Scientist: The surface this antibody Fv covers on flagellar protein FliT, from Larsenimonas rhizosphaerae, is mostly helical, with charged and polar side chains around hydrophobic patches.

The target sequence is MNDVEKSYQALVRITNSVLDAADNEDMERLAALRTQHDDAIQAVKAADEAAGTDAEFPDKARVLAFLIAKNEQIAVLLNQNKDHLTRESTRQQQQGKAQKAYLSQSI

The starting design is VH: QVQLVQSEAEVKKPGSSVKVSCKASGGFFSSYAISWVRQAPGQGLEWMGGIITINGTTNYAQKFQGRVTITADKSTSTAYMELSSLRSEDTAVYYCARLQSDDANLPESPMKYWGQGTLVTVSS VL: DIQMTQSPSSLSASVGDRVTITCRASQSVSLFLNWYQQKPGKAPKLLIYAATSLNSGVPSRFSGSGSGTDFTLTISSLQPEDFATYYCQQDYSVPLTFGQGTKVEIK

Here is the predicted structure of the unmutated complex.
Amino acid sequence: MNDVEKSYQALVRITNSVLDAADNEDMERLAALRTQHDDAIQAVKAADEAAGTDAEFPDKARVLAFLIAKNEQIAVLLNQNKDHLTRESTRQQQQGKAQKAYLSQSI
Amino acid sequence: QVQLVQSEAEVKKPGSSVKVSCKASGGFFSSYAISWVRQAPGQGLEWMGGIITINGTTNYAQKFQGRVTITADKSTSTAYMELSSLRSEDTAVYYCARLQSDDANLPESPMKYWGQGTLVTVSS
Amino acid sequence: DIQMTQSPSSLSASVGDRVTITCRASQSVSLFLNWYQQKPGKAPKLLIYAATSLNSGVPSRFSGSGSGTDFTLTISSLQPEDFATYYCQQDYSVPLTFGQGTKVEIK
Repeated sequence: MNDVEKSYQALVRITNSVLDAADNEDMERLAALRTQHDDAIQAVKAADEAAGTDAEFPDKARVLAFLIAKNEQIAVLLNQNKDHLTRESTRQQQQGKAQKAYLSQSI
Repeated sequence: QVQLVQSEAEVKKPGSSVKVSCKASGGFFSSYAISWVRQAPGQGLEWMGGIITINGTTNYAQKFQGRVTITADKSTSTAYMELSSLRSEDTAVYYCARLQSDDANLPESPMKYWGQGTLVTVSS
Repeated sequence: DIQMTQSPSSLSASVGDRVTITCRASQSVSLFLNWYQQKPGKAPKLLIYAATSLNSGVPSRFSGSGSGTDFTLTISSLQPEDFATYYCQQDYSVPLTFGQGTKVEIK
């Protein structure tokens, strides 16, 4: 698996972990995942920049669509649980919006 | 915590229909897809179809197209699977499972939450 | 439809053994491969998602690897509670499809 594919696999893993933590209202886990989520987003941006527009990742568009849909689901879950999660929910929503914006322009 | 509770076991005659319910509690029903998976005695798992609960969009496996109907009632957080024209080979445990995807054309979500299963026995 | 083929169909192993189960897709499913454990009379239980991500509460002796068409579930040191049937399942495209299952029996 090349560096681009590895970076997207890591982002898929952490995005699903964030979704699971949000779905279970697990504040401690959500906070613990924050740095990993940031790092995975930055790794994807760096790998895409190094590889160019038509990298050796034939399923990239499908994985991008997956990530966008998952971030929308995360945002919905965090907004619905605002009273307990206000600060951390806002940070995760902003990370998700930034990720979605980046990934959408990469399609 | 997300829980999926299914209706009780049923015994049906060939040619009849069965409607199995799956009530979700915990989490946000309108944000998810529900899948139906069956397992005949001593056999593997078989996906039948699913529904995105927010807009009612369904997909069915071709094998069941025309015999299966999957619906959802947001007001009760309940999904239903109805299988018509039952045959003896439809004897199975029917599971509902929750996907974390709101797009039937993009089903990349694990089935993390499963109902307890509903045994449907088809015998004359 | 994407066919999922597991190997072996069954195996016998001793407590402490390393167990490896393979899953082959008839076409690429990218990273979108899940592993489930099922004990008799119980619903399946998610072990691994997105090929390599460990579900919450699953012991670290379970691991997944692979992408594209070839995937592996490994149990590094088999325990008595791991006696079960294991299924792979792709969620890359509808219809969702499962492997035929691998029954793990204790010698």

Colleague: Numbering runs sequentially along each chain, without an antibody scheme. Every structure and binding effect here is computed, not measured. Each step is compared with the parent, the best design so far.

Scientist: Predict the consequence of light-chain p.Tyr92Phe for target engagement.

Colleague: Probably no change, so the parent stays. Without its hydroxyl, this CDR-L3 ring loses its hydrogen bond and packing with target Asp59 but still holds Arg62. New hydrogen bonds from heavy-chain Ser101 to target Lys70 and Gln73 may compensate.

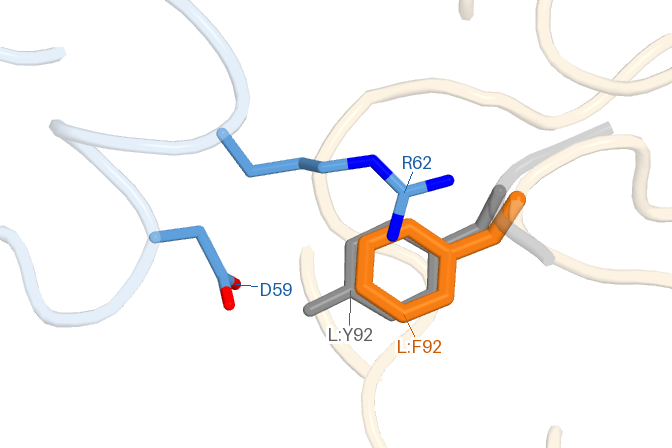
Light-chain p.Tyr92Phe near Asp59 and Arg62, with the old side chain gray, the new one orange and target residues blue. Each close-up shows one of several predicted models, with close polar atoms joined by dashes; the text counts only contacts that most of the models share.

Scientist: What do heavy-chain p.Phe28Arg/p.Tyr32Trp/p.Leu106Glu and light-chain p.Leu31Ile do to affinity?

Colleague: They are predicted to reduce it. In the parent, heavy-chain Phe28 and Leu106 rest against target Gln80 and Ala65, and Tyr32 hydrogen-bonds to Asp23. Charges in place of hydrophobic contacts may hurt, but the variant has no reliable pose to check.

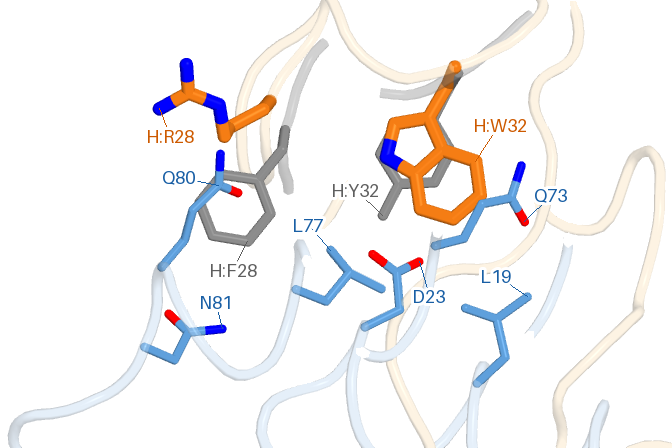
Heavy-chain p.Phe28Arg/p.Tyr32Trp overlaid on the parent's pose, near target Asp23, Leu77 and Gln80.

Scientist: Give me a call on heavy-chain p.Tyr32Gly/p.Ser101Tyr/p.Glu108Asp with light-chain p.Phe32Tyr.

Colleague: Cut; predicted binding worsens, and the placement is uncertain. Glycine cannot keep heavy-chain Tyr32's bond to target Asp23, and the shorter aspartate may struggle to reach Arg62, Glu108's salt-bridge partner.

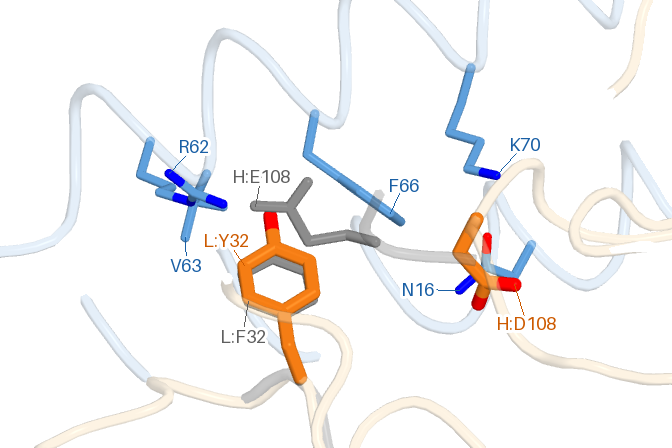
Light-chain p.Phe32Tyr and heavy-chain p.Glu108Asp overlaid on the parent's pose, near target Arg62, Val63 and Phe66.

Scientist: Summarise the binding consequence of heavy-chain p.Arg98Tyr with light-chain p.Phe32Asn.

Colleague: Reduced predicted binding, without a dependable pose. Heavy-chain Arg98 pairs with target Asp23, and light-chain Phe32 lies against Val63 and Phe66. Losing either the charge or the hydrophobic ring could be responsible.

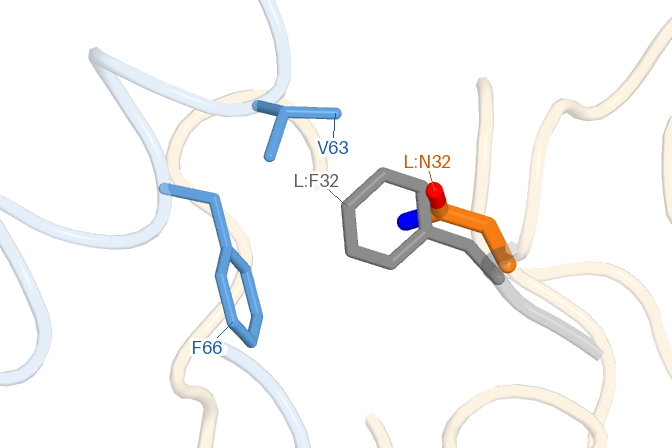
Light-chain p.Phe32Asn overlaid on the parent's pose, near target Val63 and Phe66.

Scientist: Is heavy-chain p.Tyr32Met/p.Asn105Trp with light-chain p.Thr52Glu/p.Ser56Tyr stronger than the parent, or weaker?

Colleague: Weaker, by prediction. The edits replace heavy-chain Tyr32 and light-chain Thr52, which hydrogen-bond to target Asp23 and Arg13, and add bulk where contact is scant. The pose is too doubtful to assign blame.

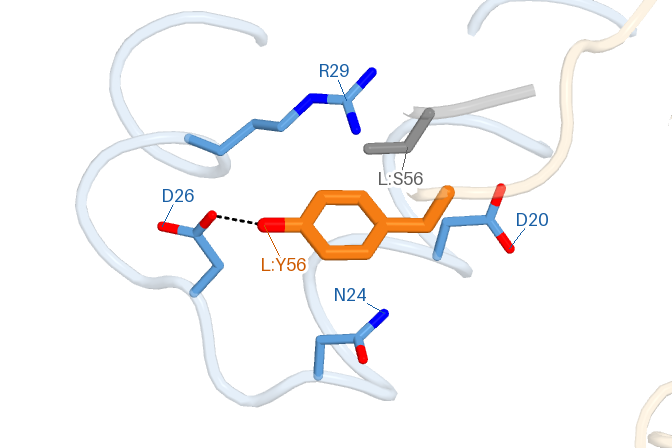
Light-chain p.Ser56Tyr near target Asp20, Asn24, Asp26 and Arg29.

Scientist: Were the binder to carry light-chain p.Leu31Gly/p.Ser56Asn, how would it fare?

Colleague: Likely worse than the parent, with no trustworthy placement. Leu31 in CDR-L1 covers target Gln9 and Val12, which glycine has no side chain to do. Light-chain Ser56 only grazes Asp20 and Arg29.

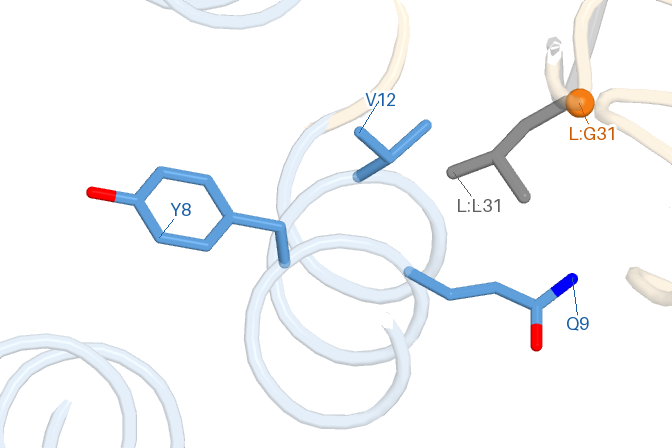
Light-chain p.Leu31Gly overlaid on the parent's pose, near target Tyr8, Gln9 and Val12.

Scientist: What should heavy-chain p.Gly27Gln with light-chain p.Ser56Thr do to engagement?

Colleague: Probably weaken it, and the pose is unresolved. Heavy-chain Gly27 has no steady target contact and light-chain Ser56 hardly any, so contacts don't explain this.

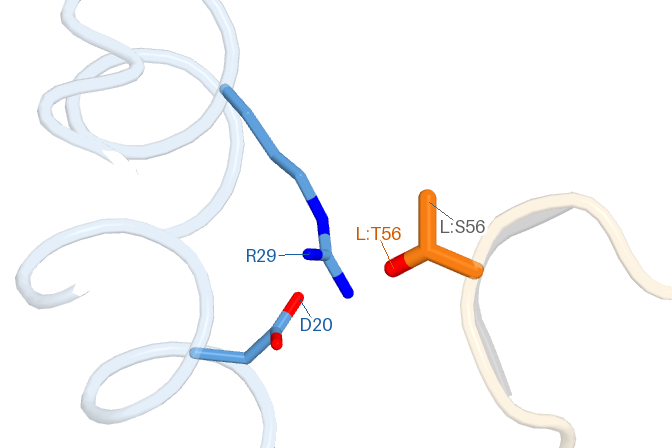
Light-chain p.Ser56Thr overlaid on the parent's pose, near target Asp20 and Arg29.

Scientist: How does affinity respond to heavy-chain p.Gly27Ala/p.Phe28His/p.Lys112Pro with light-chain p.Ser28Val?

Colleague: It is predicted to fall, with the docking unclear. Proline cannot make heavy-chain Lys112's salt bridge to target Asp20 and may distort CDR-H3. Valine cannot make light-chain Ser28's hydrogen bond to Asp59.

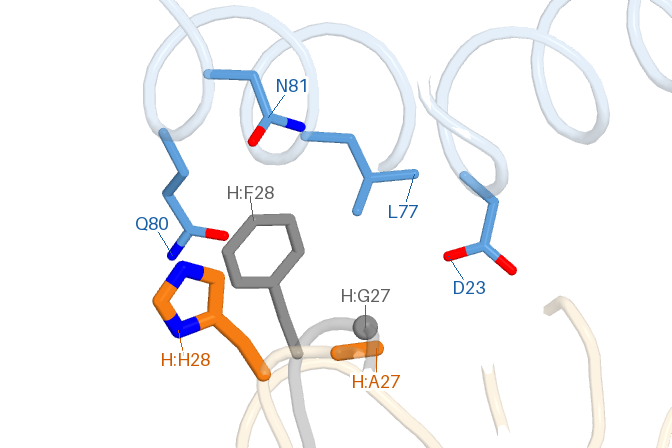
Heavy-chain p.Phe28His/p.Gly27Ala overlaid on the parent's pose, near target Asp23, Leu77 and Gln80.

Scientist: Heavy-chain p.Ser101Gly: keep, cut, or indifferent?

Colleague: Keep; predicted binding improves, making this the parent. Ser101 in CDR-H3 only brushes target Lys70 and Gln73, and glycine brushes just Gln73. But the pose shifts, bringing heavy-chain Phe29 against target Gln73, Val76 and Leu77. Glycine's small size or flexibility may allow that.

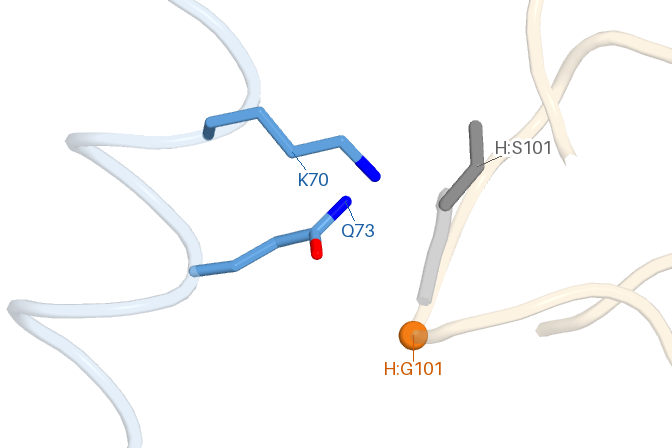
Heavy-chain p.Ser101Gly near target Lys70 and Gln73.

Scientist: Sum up heavy-chain p.Phe28Ser/p.Asp103Glu/p.Glu108Arg with light-chain p.Tyr49Phe.

Colleague: Greatly reduced predicted binding, and no credible pose. Arginine puts a like charge where heavy-chain Glu108 pairs with target Arg62, while serine gives up the ring lying on Leu77 and Gln80. Both could contribute.

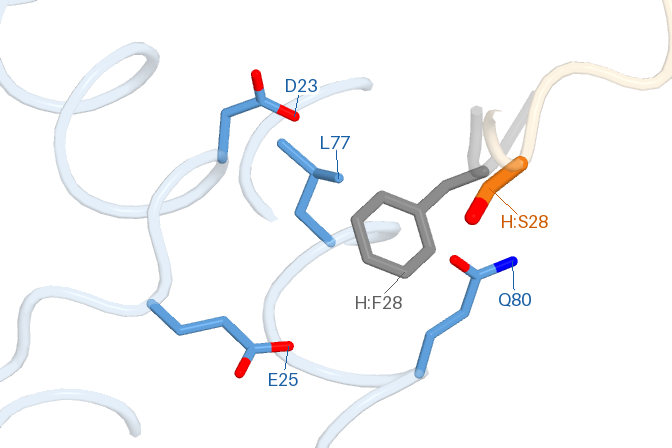
Heavy-chain p.Phe28Ser overlaid on the parent's pose, near target Glu25, Leu77 and Gln80.

Scientist: Which describes heavy-chain p.Phe28Thr/p.Gln100Asp with light-chain p.Ser30Tyr/p.Ser56Tyr: stronger or weaker?

Colleague: Far weaker in the prediction, with its position unsettled. Heavy-chain Phe28's ring goes again, and Asp100 brings negative charge near an acidic stretch of target. Tyrosines may also crowd the sites where the light-chain serines meet target Asp59 and Asn24.

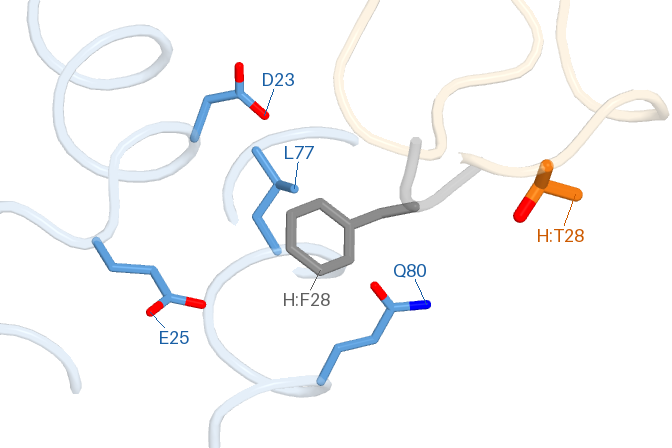
Heavy-chain p.Phe28Thr overlaid on the parent's pose, near target Glu25, Leu77 and Gln80.

Scientist: How would the binder fare with light-chain p.Thr52Tyr?

Colleague: Likely far worse than the parent. Thr52 in CDR-L2 now just skims target Gln9 and Arg13. A large ring may not suit this parent's arrangement, though no reliable pose emerges to show why.

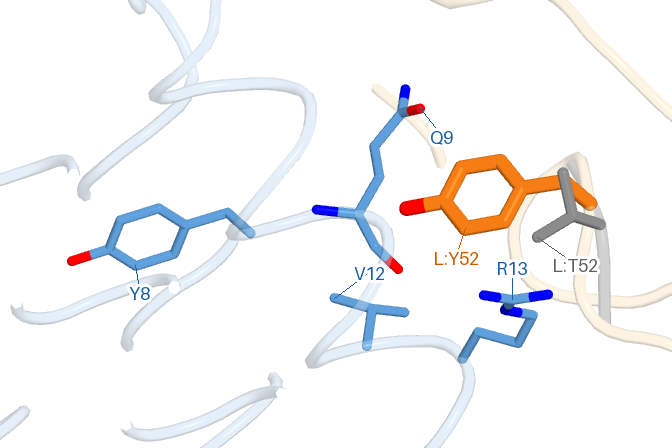
Light-chain p.Thr52Tyr near target Tyr8, Gln9, Val12 and Arg13.

Scientist: Predict the effect of light-chain p.Leu31Ile on engagement.

Colleague: Probably no change, so the parent stands. Leucine touches target Gln9, whereas isoleucine sits against Val12 and Val63. The valines suit a hydrophobic side chain, but the trade brings no clear gain.

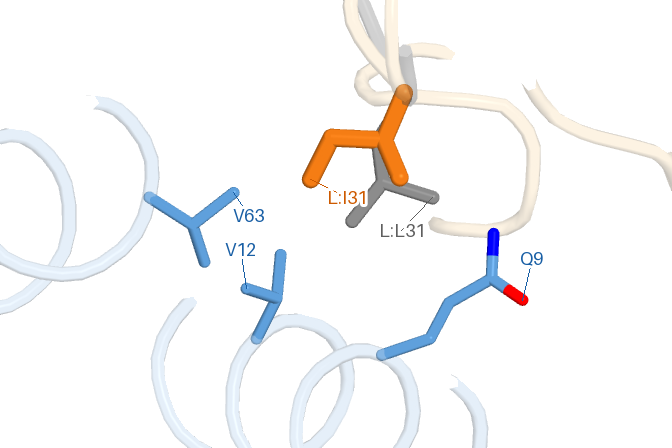
Light-chain p.Leu31Ile near target Gln9, Val12 and Val63.

Scientist: What does light-chain p.Ser53Gln/p.Tyr92Trp do to affinity?

Colleague: Reduces it sharply, the prediction says, leaving the pose in doubt. Light-chain Ser53 hydrogen-bonds to target Asn16, and Tyr92 fits against Asp59 and Arg62. Since phenylalanine is tolerated at 92, added bulk at either site is a likelier problem than the lost tyrosine hydroxyl.

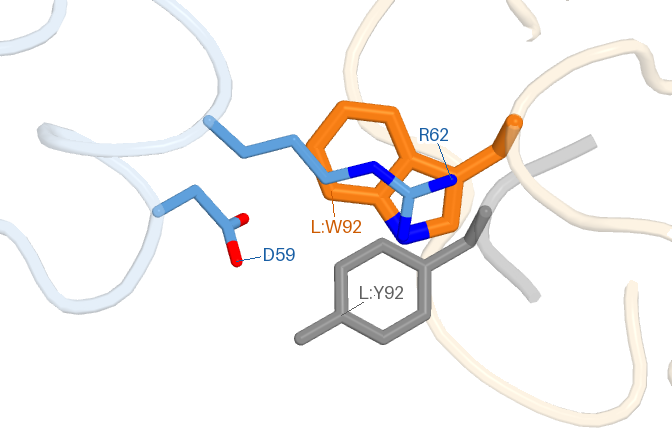
Light-chain p.Tyr92Trp near target Asp59 and Arg62.

Scientist: Your call on heavy-chain p.Gln100Leu/p.Asp102Leu/p.Pro107Ile with light-chain p.Thr52Tyr?

Colleague: Keep; predicted binding improves greatly, and this becomes the parent. Heavy-chain Leu100 lies against target Asp20 and Asp23, where glutamine had only glancing contacts with Leu19 and Lys70. Leu102 replaces aspartate's hydrogen bond to target Gln73 with a backbone one and covers hydrophobic Val76 and Leu77. Ile107, like proline, scarcely reaches target Arg62.

The pose shifts, and heavy-chain Arg98 and the Gly101 backbone engage target Asp23. Light-chain Tyr52 spreads over target Gln9, Val12 and Arg13. That tyrosine does badly alone, so its fit seems to depend on the CDR-H3 edits, though no single edit can take the credit.

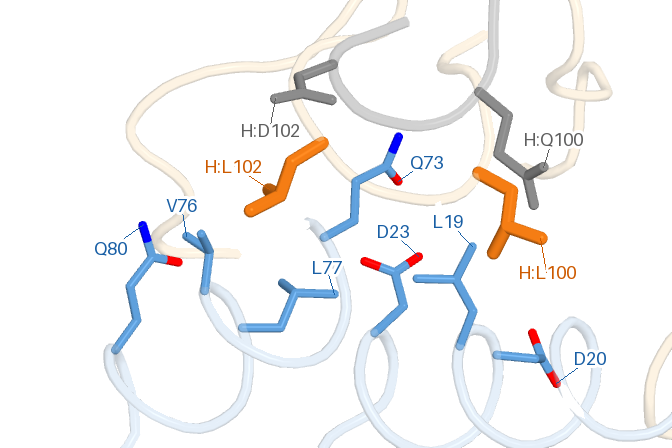
Heavy-chain p.Asp102Leu/p.Gln100Leu near target Asp20, Asp23, Gln73, Val76 and Leu77.

Scientist: Summarise heavy-chain p.Leu100His/p.Gly101Ser/p.Leu102Gly with light-chain p.Tyr52Thr.

Colleague: Reduced predicted binding. Heavy-chain His100 meets target Leu19 instead of the aspartates, Ser101 bonds to Gln73 instead of Asp23, and Gly102 leaves Val76 and Leu77. Light-chain Thr52 keeps target Gln9 and Arg13 but loses Val12. Heavy-chain Arg98's salt bridge and hydrogen bonds to target Lys70 also go, suggesting a broadly loosened fit.

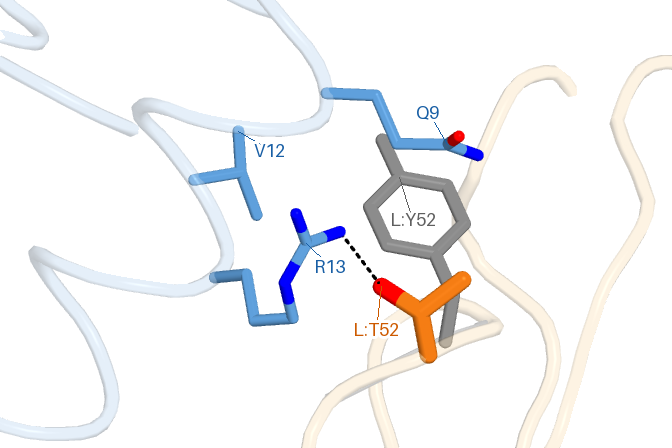
Light-chain p.Tyr52Thr near target Gln9, Val12 and Arg13.

Scientist: Is light-chain p.Ser56Lys a stronger binder or a weaker one?

Colleague: Neither; it is predicted to bind equivalently and isn't carried forward. Serine's hydrogen bond to target Asp20 gives way to a salt bridge with Asp26, but lysine also lies against positive Arg29, which may cancel the benefit.

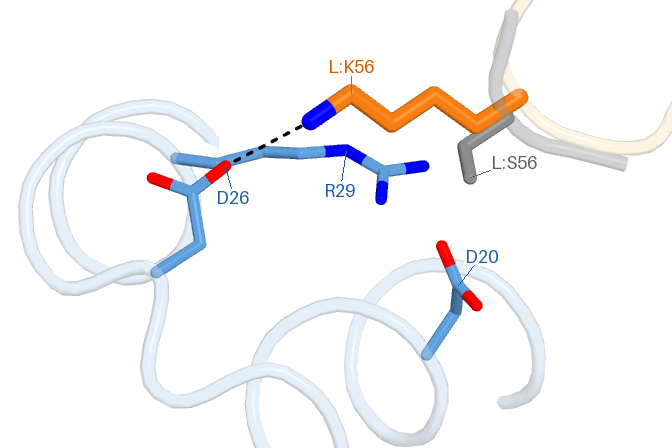
Light-chain p.Ser56Lys near target Asp20, Asp26 and Arg29.

Scientist: Were it to carry heavy-chain p.Thr57Ala and light-chain p.Leu31Ile, how would it fare?

Colleague: Likely better than the parent, so both stay. Heavy-chain position 57, in CDR-H2, makes no steady contact either way, and light-chain Ile31 touches target Val12 and Val63 just as leucine now does. The contacts don't explain the gain.

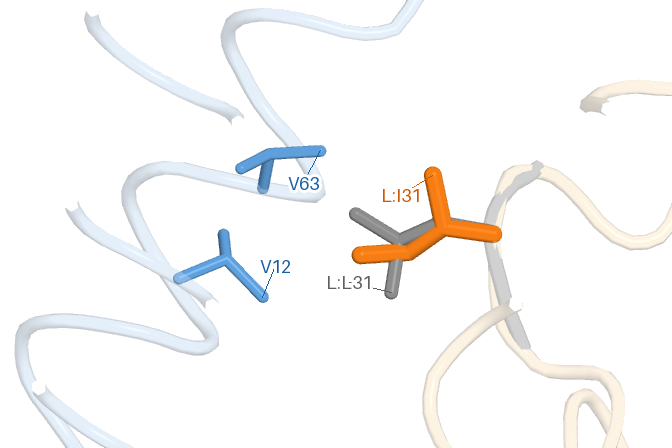
Light-chain p.Leu31Ile near target Val12 and Val63.

Scientist: Which design is best overall?

Colleague: That one, predicted to be far better than the start, with a confidently modelled interface. It carries heavy-chain p.Thr57Ala/p.Gln100Leu/p.Ser101Gly/p.Asp102Leu/p.Pro107Ile and light-chain p.Leu31Ile/p.Thr52Tyr.

Its sequence is VH: QVQLVQSEAEVKKPGSSVKVSCKASGGFFSSYAISWVRQAPGQGLEWMGGIITINGATNYAQKFQGRVTITADKSTSTAYMELSSLRSEDTAVYYCARLLGLDANLIESPMKYWGQGTLVTVSS VL: DIQMTQSPSSLSASVGDRVTITCRASQSVSIFLNWYQQKPGKAPKLLIYAAYSLNSGVPSRFSGSGSGTDFTLTISSLQPEDFATYYCQQDYSVPLTFGQGTKVEIK

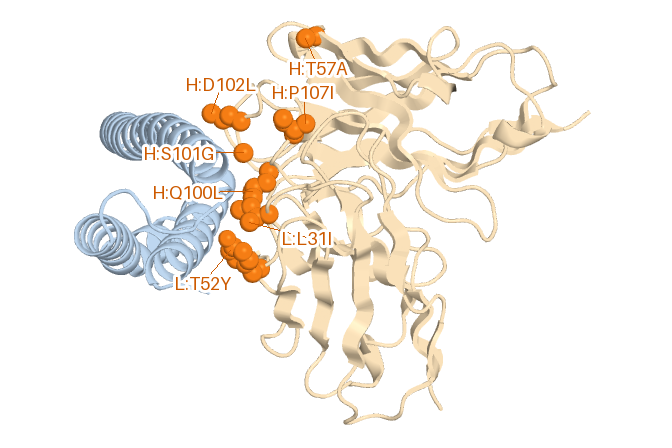
The whole final complex, with the target pale blue, the binder pale orange and side chains differing from the start as orange spheres.

Scientist: What does this target want from a binder?

Colleague: The predictions favor hydrophobic packing framed by matched charges. On the heavy chain, that means leucines at 100 and 102, the latter over target Val76 and Leu77, with glycine between them. Heavy-chain Arg98, Lys112 and Glu108 complement target Asp23, Asp20 and Arg62.

On the light chain, they favor an aliphatic residue at 31 against target Val12 and Val63, aromatics at 32 and 92 around Phe66 and Arg62, and a small hydrogen-bonding residue at 53 for Asn16. Tyrosine at 52 is favored only alongside the remodelled CDR-H3.

They argue against breaking those charge pairs, stripping hydrophobic side chains or enlarging snugly placed residues, although most of those warnings come from combined edits with uncertain poses.